# Designing a minibinder against an enamine/imine deaminase

The target is an enamine/imine deaminase from Alphaproteobacteria.

Target sequence: MSDITRIATGQRMSQAVVHGSTIYLAGQVGTPGTSVTEQTQEILDKVDSLLEQTGSDKTRILSATIWMASMDDFADMNAVWDAWVPEGHAPARATGESALATPKHLVEVIIIAAKA

Starting binder sequence: RSLLERLRDRALEGVARRFRRRTGIALSPEELARYAEVEPKAGVTDSGREYYVFKVTVRFRGKRYLFYQVVYV

Every structure here is computed, and every gain, loss or tie is a prediction rather than a measurement.

## Trial 1: S47->Q

Is the binder likely to gain or lose affinity with S47->Q?

It is predicted to lose affinity. S47, in a binder loop, only grazes the target's A75, while the longer glutamine packs against it. The added contact brings no benefit, and the contacts alone do not explain the loss. The starting sequence remains the working design.

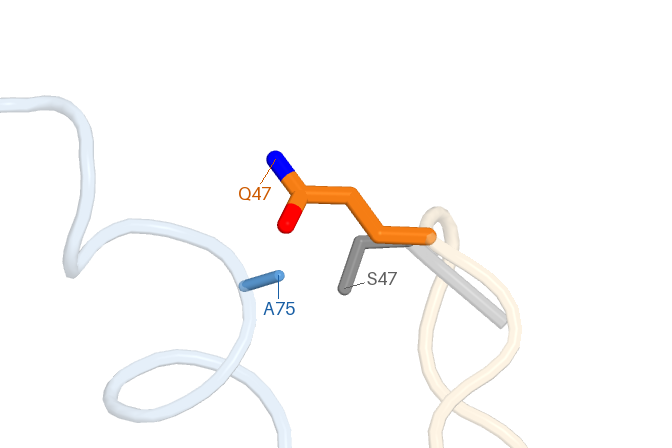
S47->Q beside the target's A75, with the old side chain in gray, the new one in orange and target residues in blue. Here and below, any dashes link polar atoms that lie close in one sampled model; some don't hold up in repeat predictions, and the text doesn't count them.

## Trial 2: V53->Y

Does V53->Y come out better, worse or tied?

Far worse, by prediction. V53, on the binder's second strand, rests against A83 in a target helix. With tyrosine there, the binder has no reliable placement. A large ring may not fit where the compact valine sits, so valine stays.

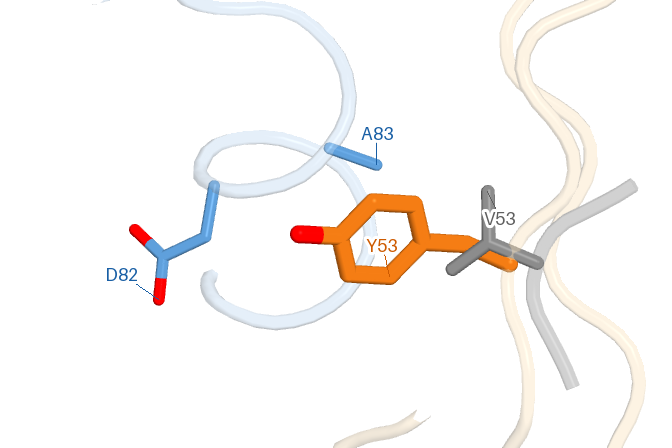
V53->Y with the target's D82 and A83.

## Trial 3: R21->A

Would R21->A push affinity up or down?

Down, in the prediction. R21, on the binder's first helix, lies against the target's E42 and forms a salt bridge with it. Alanine has neither the reach nor the charge and makes no lasting contact, which probably accounts for the loss. R21 is kept.

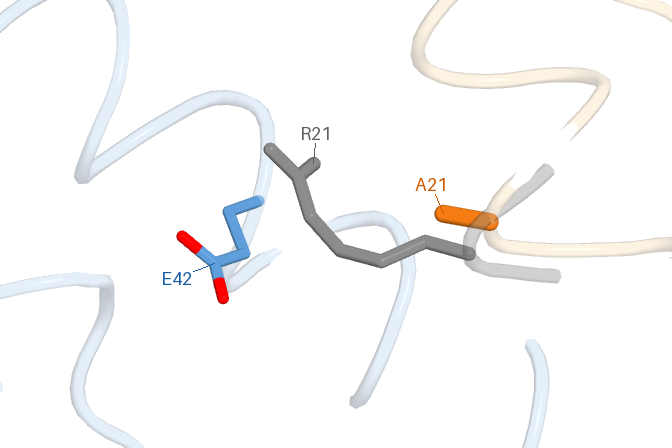
R21->A with the target's E42.

## Trial 4: Y51->D

Might Y51->D make this a weaker binder?

Yes, it is predicted to be much weaker. Y51, on the binder's second strand, covers the target's A79, and the aspartate variant cannot be placed with confidence. It likely suffers both from losing the ring's packing surface and from bringing negative charge to an acidic target face. The replacement is dropped.

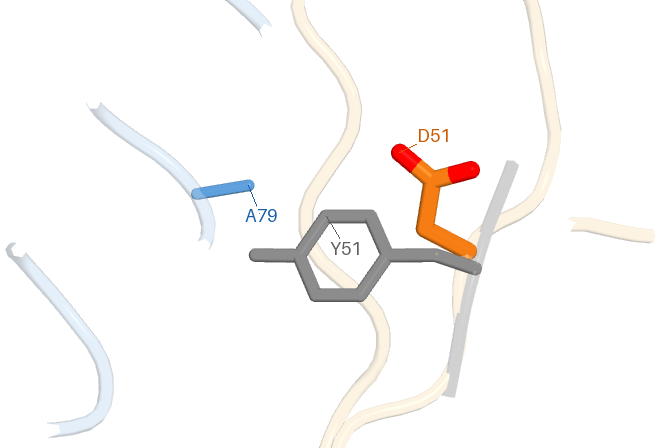
Y51->D near the target's A79, with the variant laid onto the earlier design's pose.

## Trial 5: V70->T

Is affinity likely to rise or fall with V70->T?

A large fall is predicted. V70, on the binder's third strand, packs against the target's T37 and V80, and its backbone hydrogen-bonds to the target's Q41. The threonine variant has no dependable pose. Threonine has nearly valine's shape but swaps a methyl for a hydroxyl, suggesting that this spot needs a nonpolar side chain. Valine stays.

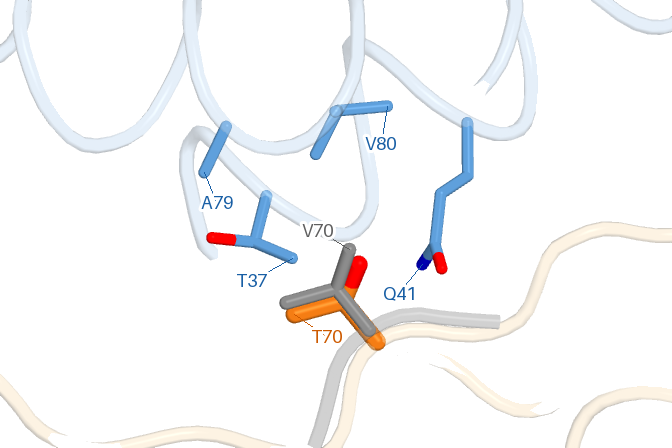
V70->T among the target's T37, Q41, A79 and V80.

## Trial 6: F67->Q

Better, worse or a tie: where does F67->Q land?

It is computed to be far worse. F67, on the binder's third strand, only brushes the target's D45, yet glutamine leaves the binding mode uncertain. So light a contact hardly explains the loss. The ring may help support the binder's own fold, and it is retained.

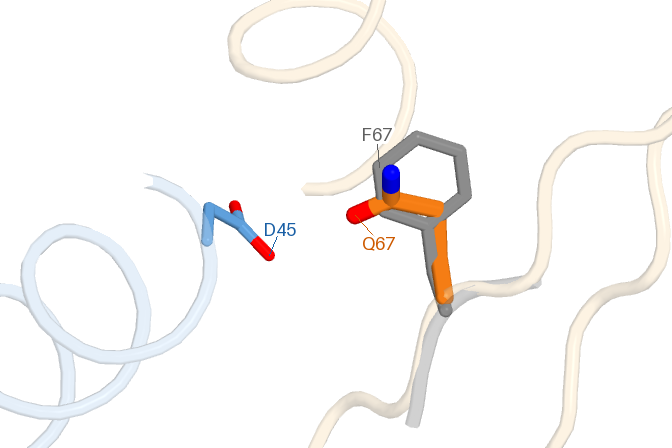
F67->Q near the target's D45, with the variant laid onto the earlier design's pose.

## Trial 7: F67->R

Which way does F67->R move affinity?

Sharply down, according to the prediction. Arginine could in principle turn the binder's light contact with the target's D45 into a salt bridge, but no convincing complex emerges. An opposite charge nearby seems unable to make up for losing the aromatic ring. F67 again stays.

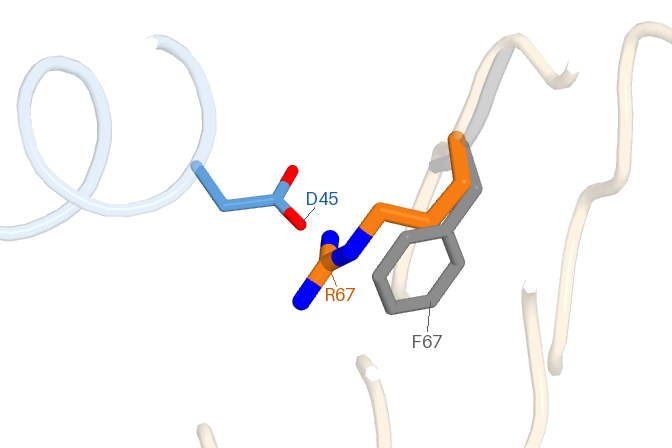
F67->R near the target's D45, with the variant laid onto the earlier design's pose.

## Trial 8: R49->Q

Does R49->Q weaken binding?

Yes, predicted binding is far weaker. R49, on the binder's second strand, forms a salt bridge with the target's D76. Glutamine is polar but shorter and uncharged, and the variant has no reliable pose. The charge pair probably helps anchor this strand, and the working design keeps it.

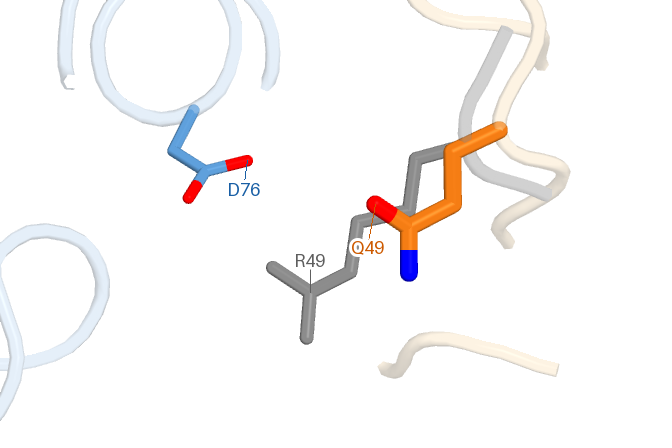
R49->Q with the target's D76.

## Trial 9: Y68->F

Should we expect Y68->F to gain or lose affinity?

It is expected to lose affinity. At this position on the binder's third strand, both rings pack against the target's A83. The only chemical difference is tyrosine's hydroxyl, which therefore appears useful, although the contacts do not show why. Tyrosine stays.

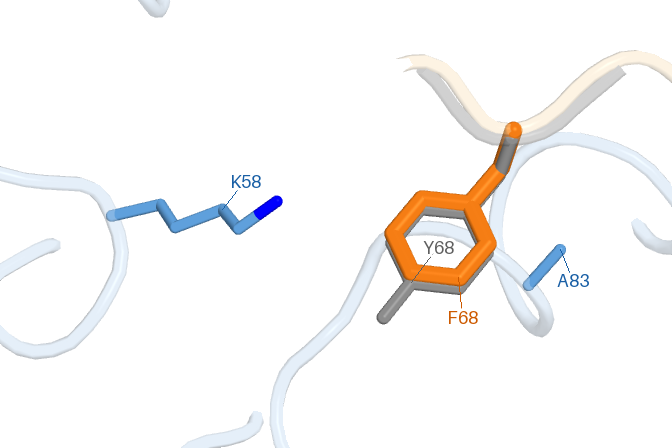
Y68->F with the target's K58 and A83.

## Trial 10: R18->Q

Is R18->Q better than the working design, worse, or level with it?

Far worse, as modelled. R18, on the binder's first helix, lies along the target's Q41 and makes a salt bridge with its D45. With glutamine, the binder's placement becomes uncertain. Arginine's long stem and charged tip likely both matter here, and the replacement is set aside.

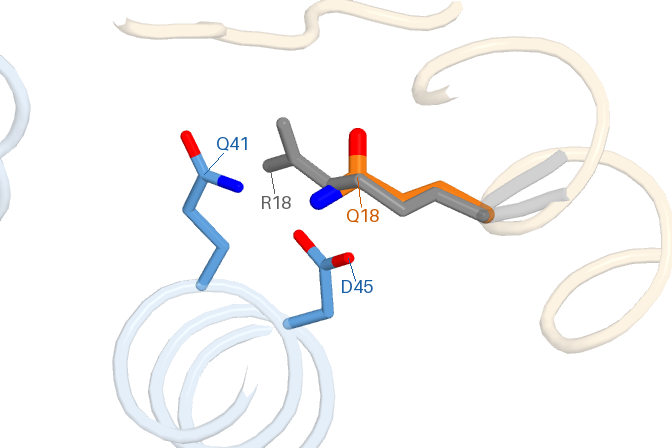
R18->Q near the target's Q41 and D45, with the variant laid onto the earlier design's pose.

## Trial 11: Q69->H

Does Q69->H send affinity up or down?

Up, by prediction. On the binder's third strand, glutamine and histidine alike barely reach the target's Q41, so their contacts do not explain the gain. The more rigid histidine might help settle the strand or its neighbors. H69 enters the working design.

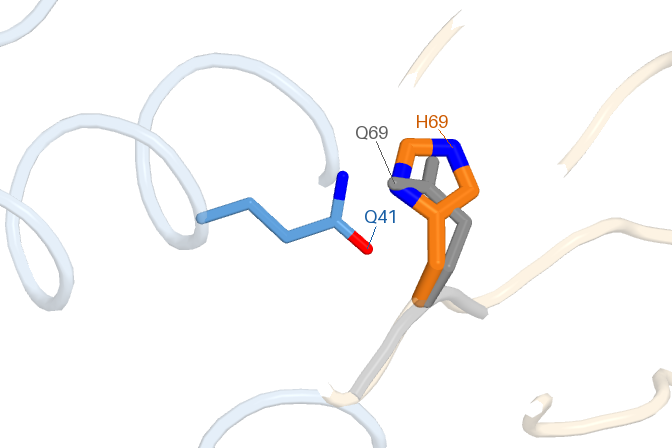
Q69->H with the target's Q41.

## Trial 12: F67->I

Would F67->I leave the binder weaker?

Yes, much weaker in the prediction. In the working design, which now carries H69, F67 packs against the target's D45. Isoleucine makes no steady contact, and a new hydrogen bond from the binder's Y72 to the target's D76 does not compensate. With polar, charged and aliphatic replacements all faring badly, the flat aromatic ring seems to be what counts. F67 is kept.

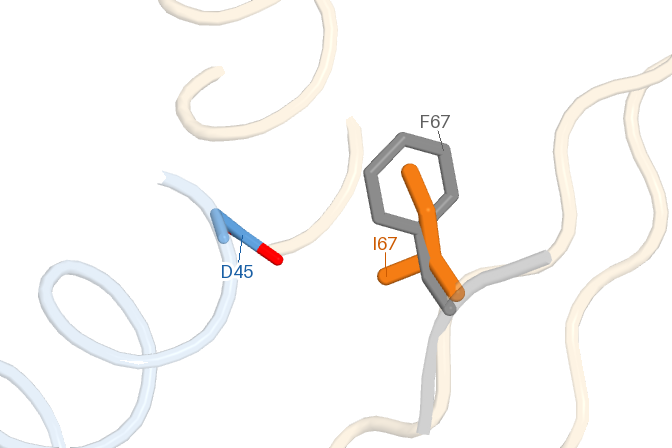
F67->I with the target's D45.

## Trial 13: Y72->L

Is Y72->L likely to gain or lose affinity?

Likely neither, as predicted affinity stays about the same. Y72, on the binder's third strand, packs against the target's T37 and hydrogen-bonds to it, whereas leucine rests on the target's D76.

Elsewhere, the binder's V70 gains packing on the target's A79 but loses its backbone hydrogen bond to Q41, and the binder's Y68 comes away from the target's A83. These gains and losses may roughly cancel. The working design keeps tyrosine.

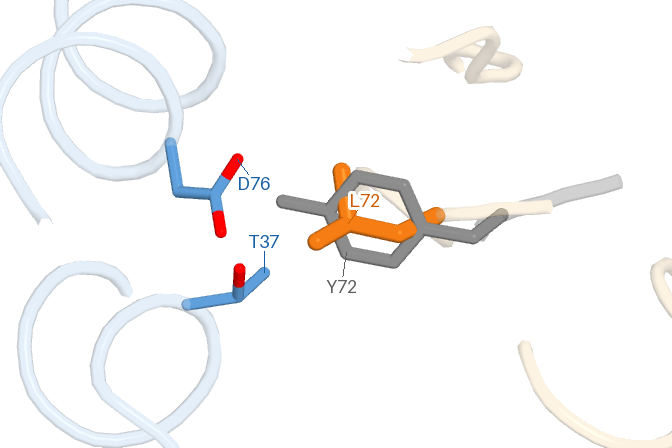
Y72->L with the target's T37 and D76.

## Trial 14: T45->Q

How does T45->Q compare: better, worse or tied?

It is predicted to be far worse. T45, on the binder's first strand, sits against the target's A75. Glutamine holds no steady contact, and the binder adopts a different pose. A short, branched side chain probably suits this spot better than a long, flexible one, so threonine stays.

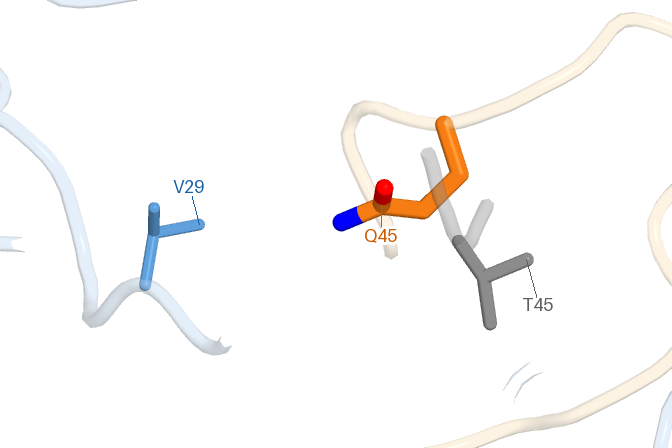
T45->Q with the target's V29, showing the old binder laid onto the new pose.

## Trial 15: V70->I

Will V70->I raise or lower affinity?

It is predicted to raise it. Isoleucine keeps valine's packing on the target's T37 and V80 and the backbone hydrogen bond to Q41, and it also reaches A79. The binder's V53 loses contact with the target's A83, but the balance is favorable.

Set beside the threonine result, this suggests a nonpolar patch with room for an extra carbon. I70 joins H69 in the working design.

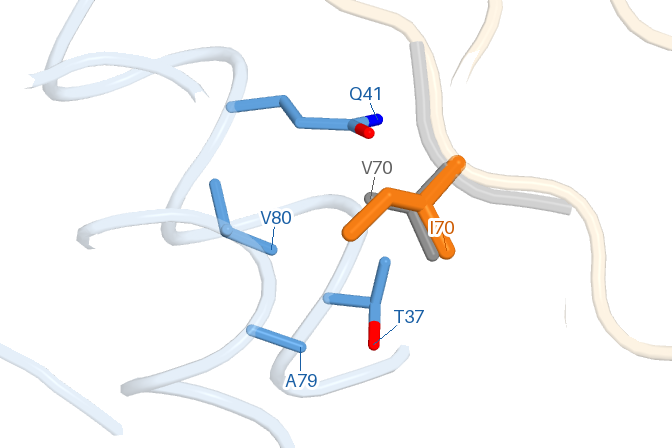
V70->I among the target's T37, Q41, A79 and V80.

## Trial 16: D46->P

Is the binder any weaker with D46->P?

Yes, the computed weakening is large. D46, in a binder loop, only skims the target's A75 and N78, yet the proline variant has no trustworthy pose. Proline restricts the backbone and lacks an amide hydrogen, so it may distort the loop between the binder's T45 and R49, both of which contact the target. Aspartate stays.

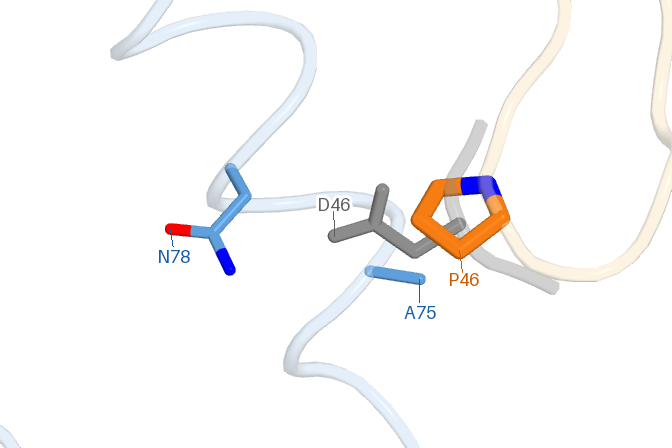
D46->P with the target's A75 and N78.

## Trial 17: H69->S

Does H69->S stand to gain or lose affinity?

The prediction is a loss. Serine, like histidine, makes only glancing contact with the target's Q41, so the contacts again offer no explanation. Histidine outperforms both glutamine and serine at this binder position, perhaps through its ring shape, and it is retained.

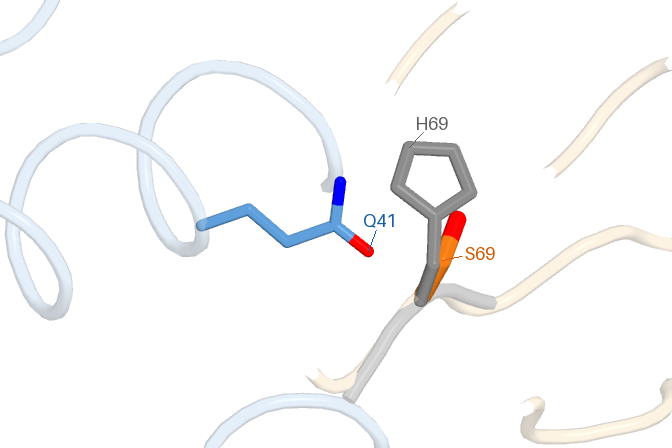
H69->S with the target's Q41.

## What does this target want from a binder?

The best design overall carries Q69->H and V70->I. It is predicted to be far better than the starting binder, and its interface is modelled with confidence.

Final binder sequence: RSLLERLRDRALEGVARRFRRRTGIALSPEELARYAEVEPKAGVTDSGREYYVFKVTVRFRGKRYLFYHIVYV

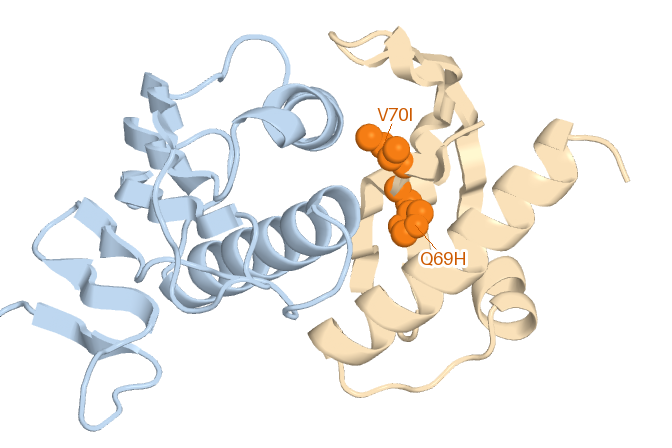
The whole final complex, with the target in pale blue, the binder in pale orange and the side chains that differ from the start as orange spheres.

The predictions favor long, positively charged side chains opposite the acidic residues of the target's helices. The binder's R18, R21 and R49 pair with the target's D45, E42 and D76, respectively, and a neutral replacement at any of them lowers predicted affinity. The binder's R22 also pairs with the target's E52, though no trial tests it.

They also favor close packing by the binder's strands. Binder position 70 does best with the nonpolar isoleucine, against the target's T37, A79 and V80. The binder's Y51, F67 and Y68 lay rings on the target's A79, D45 and A83, respectively, and its compact T45 suits the target's A75. Histidine is preferred at binder position 69 despite little contact, while position 72 accepts tyrosine or leucine about equally.

In the binder, the predictions argue against a polar side chain at 70, an acid at 51, and losing the ring at 67 or the hydroxyl at 68. They also disfavor a bulky ring at 53, glutamine at 45 or 47, and proline at 46. Light contact with the target does not mean that a position is free to change.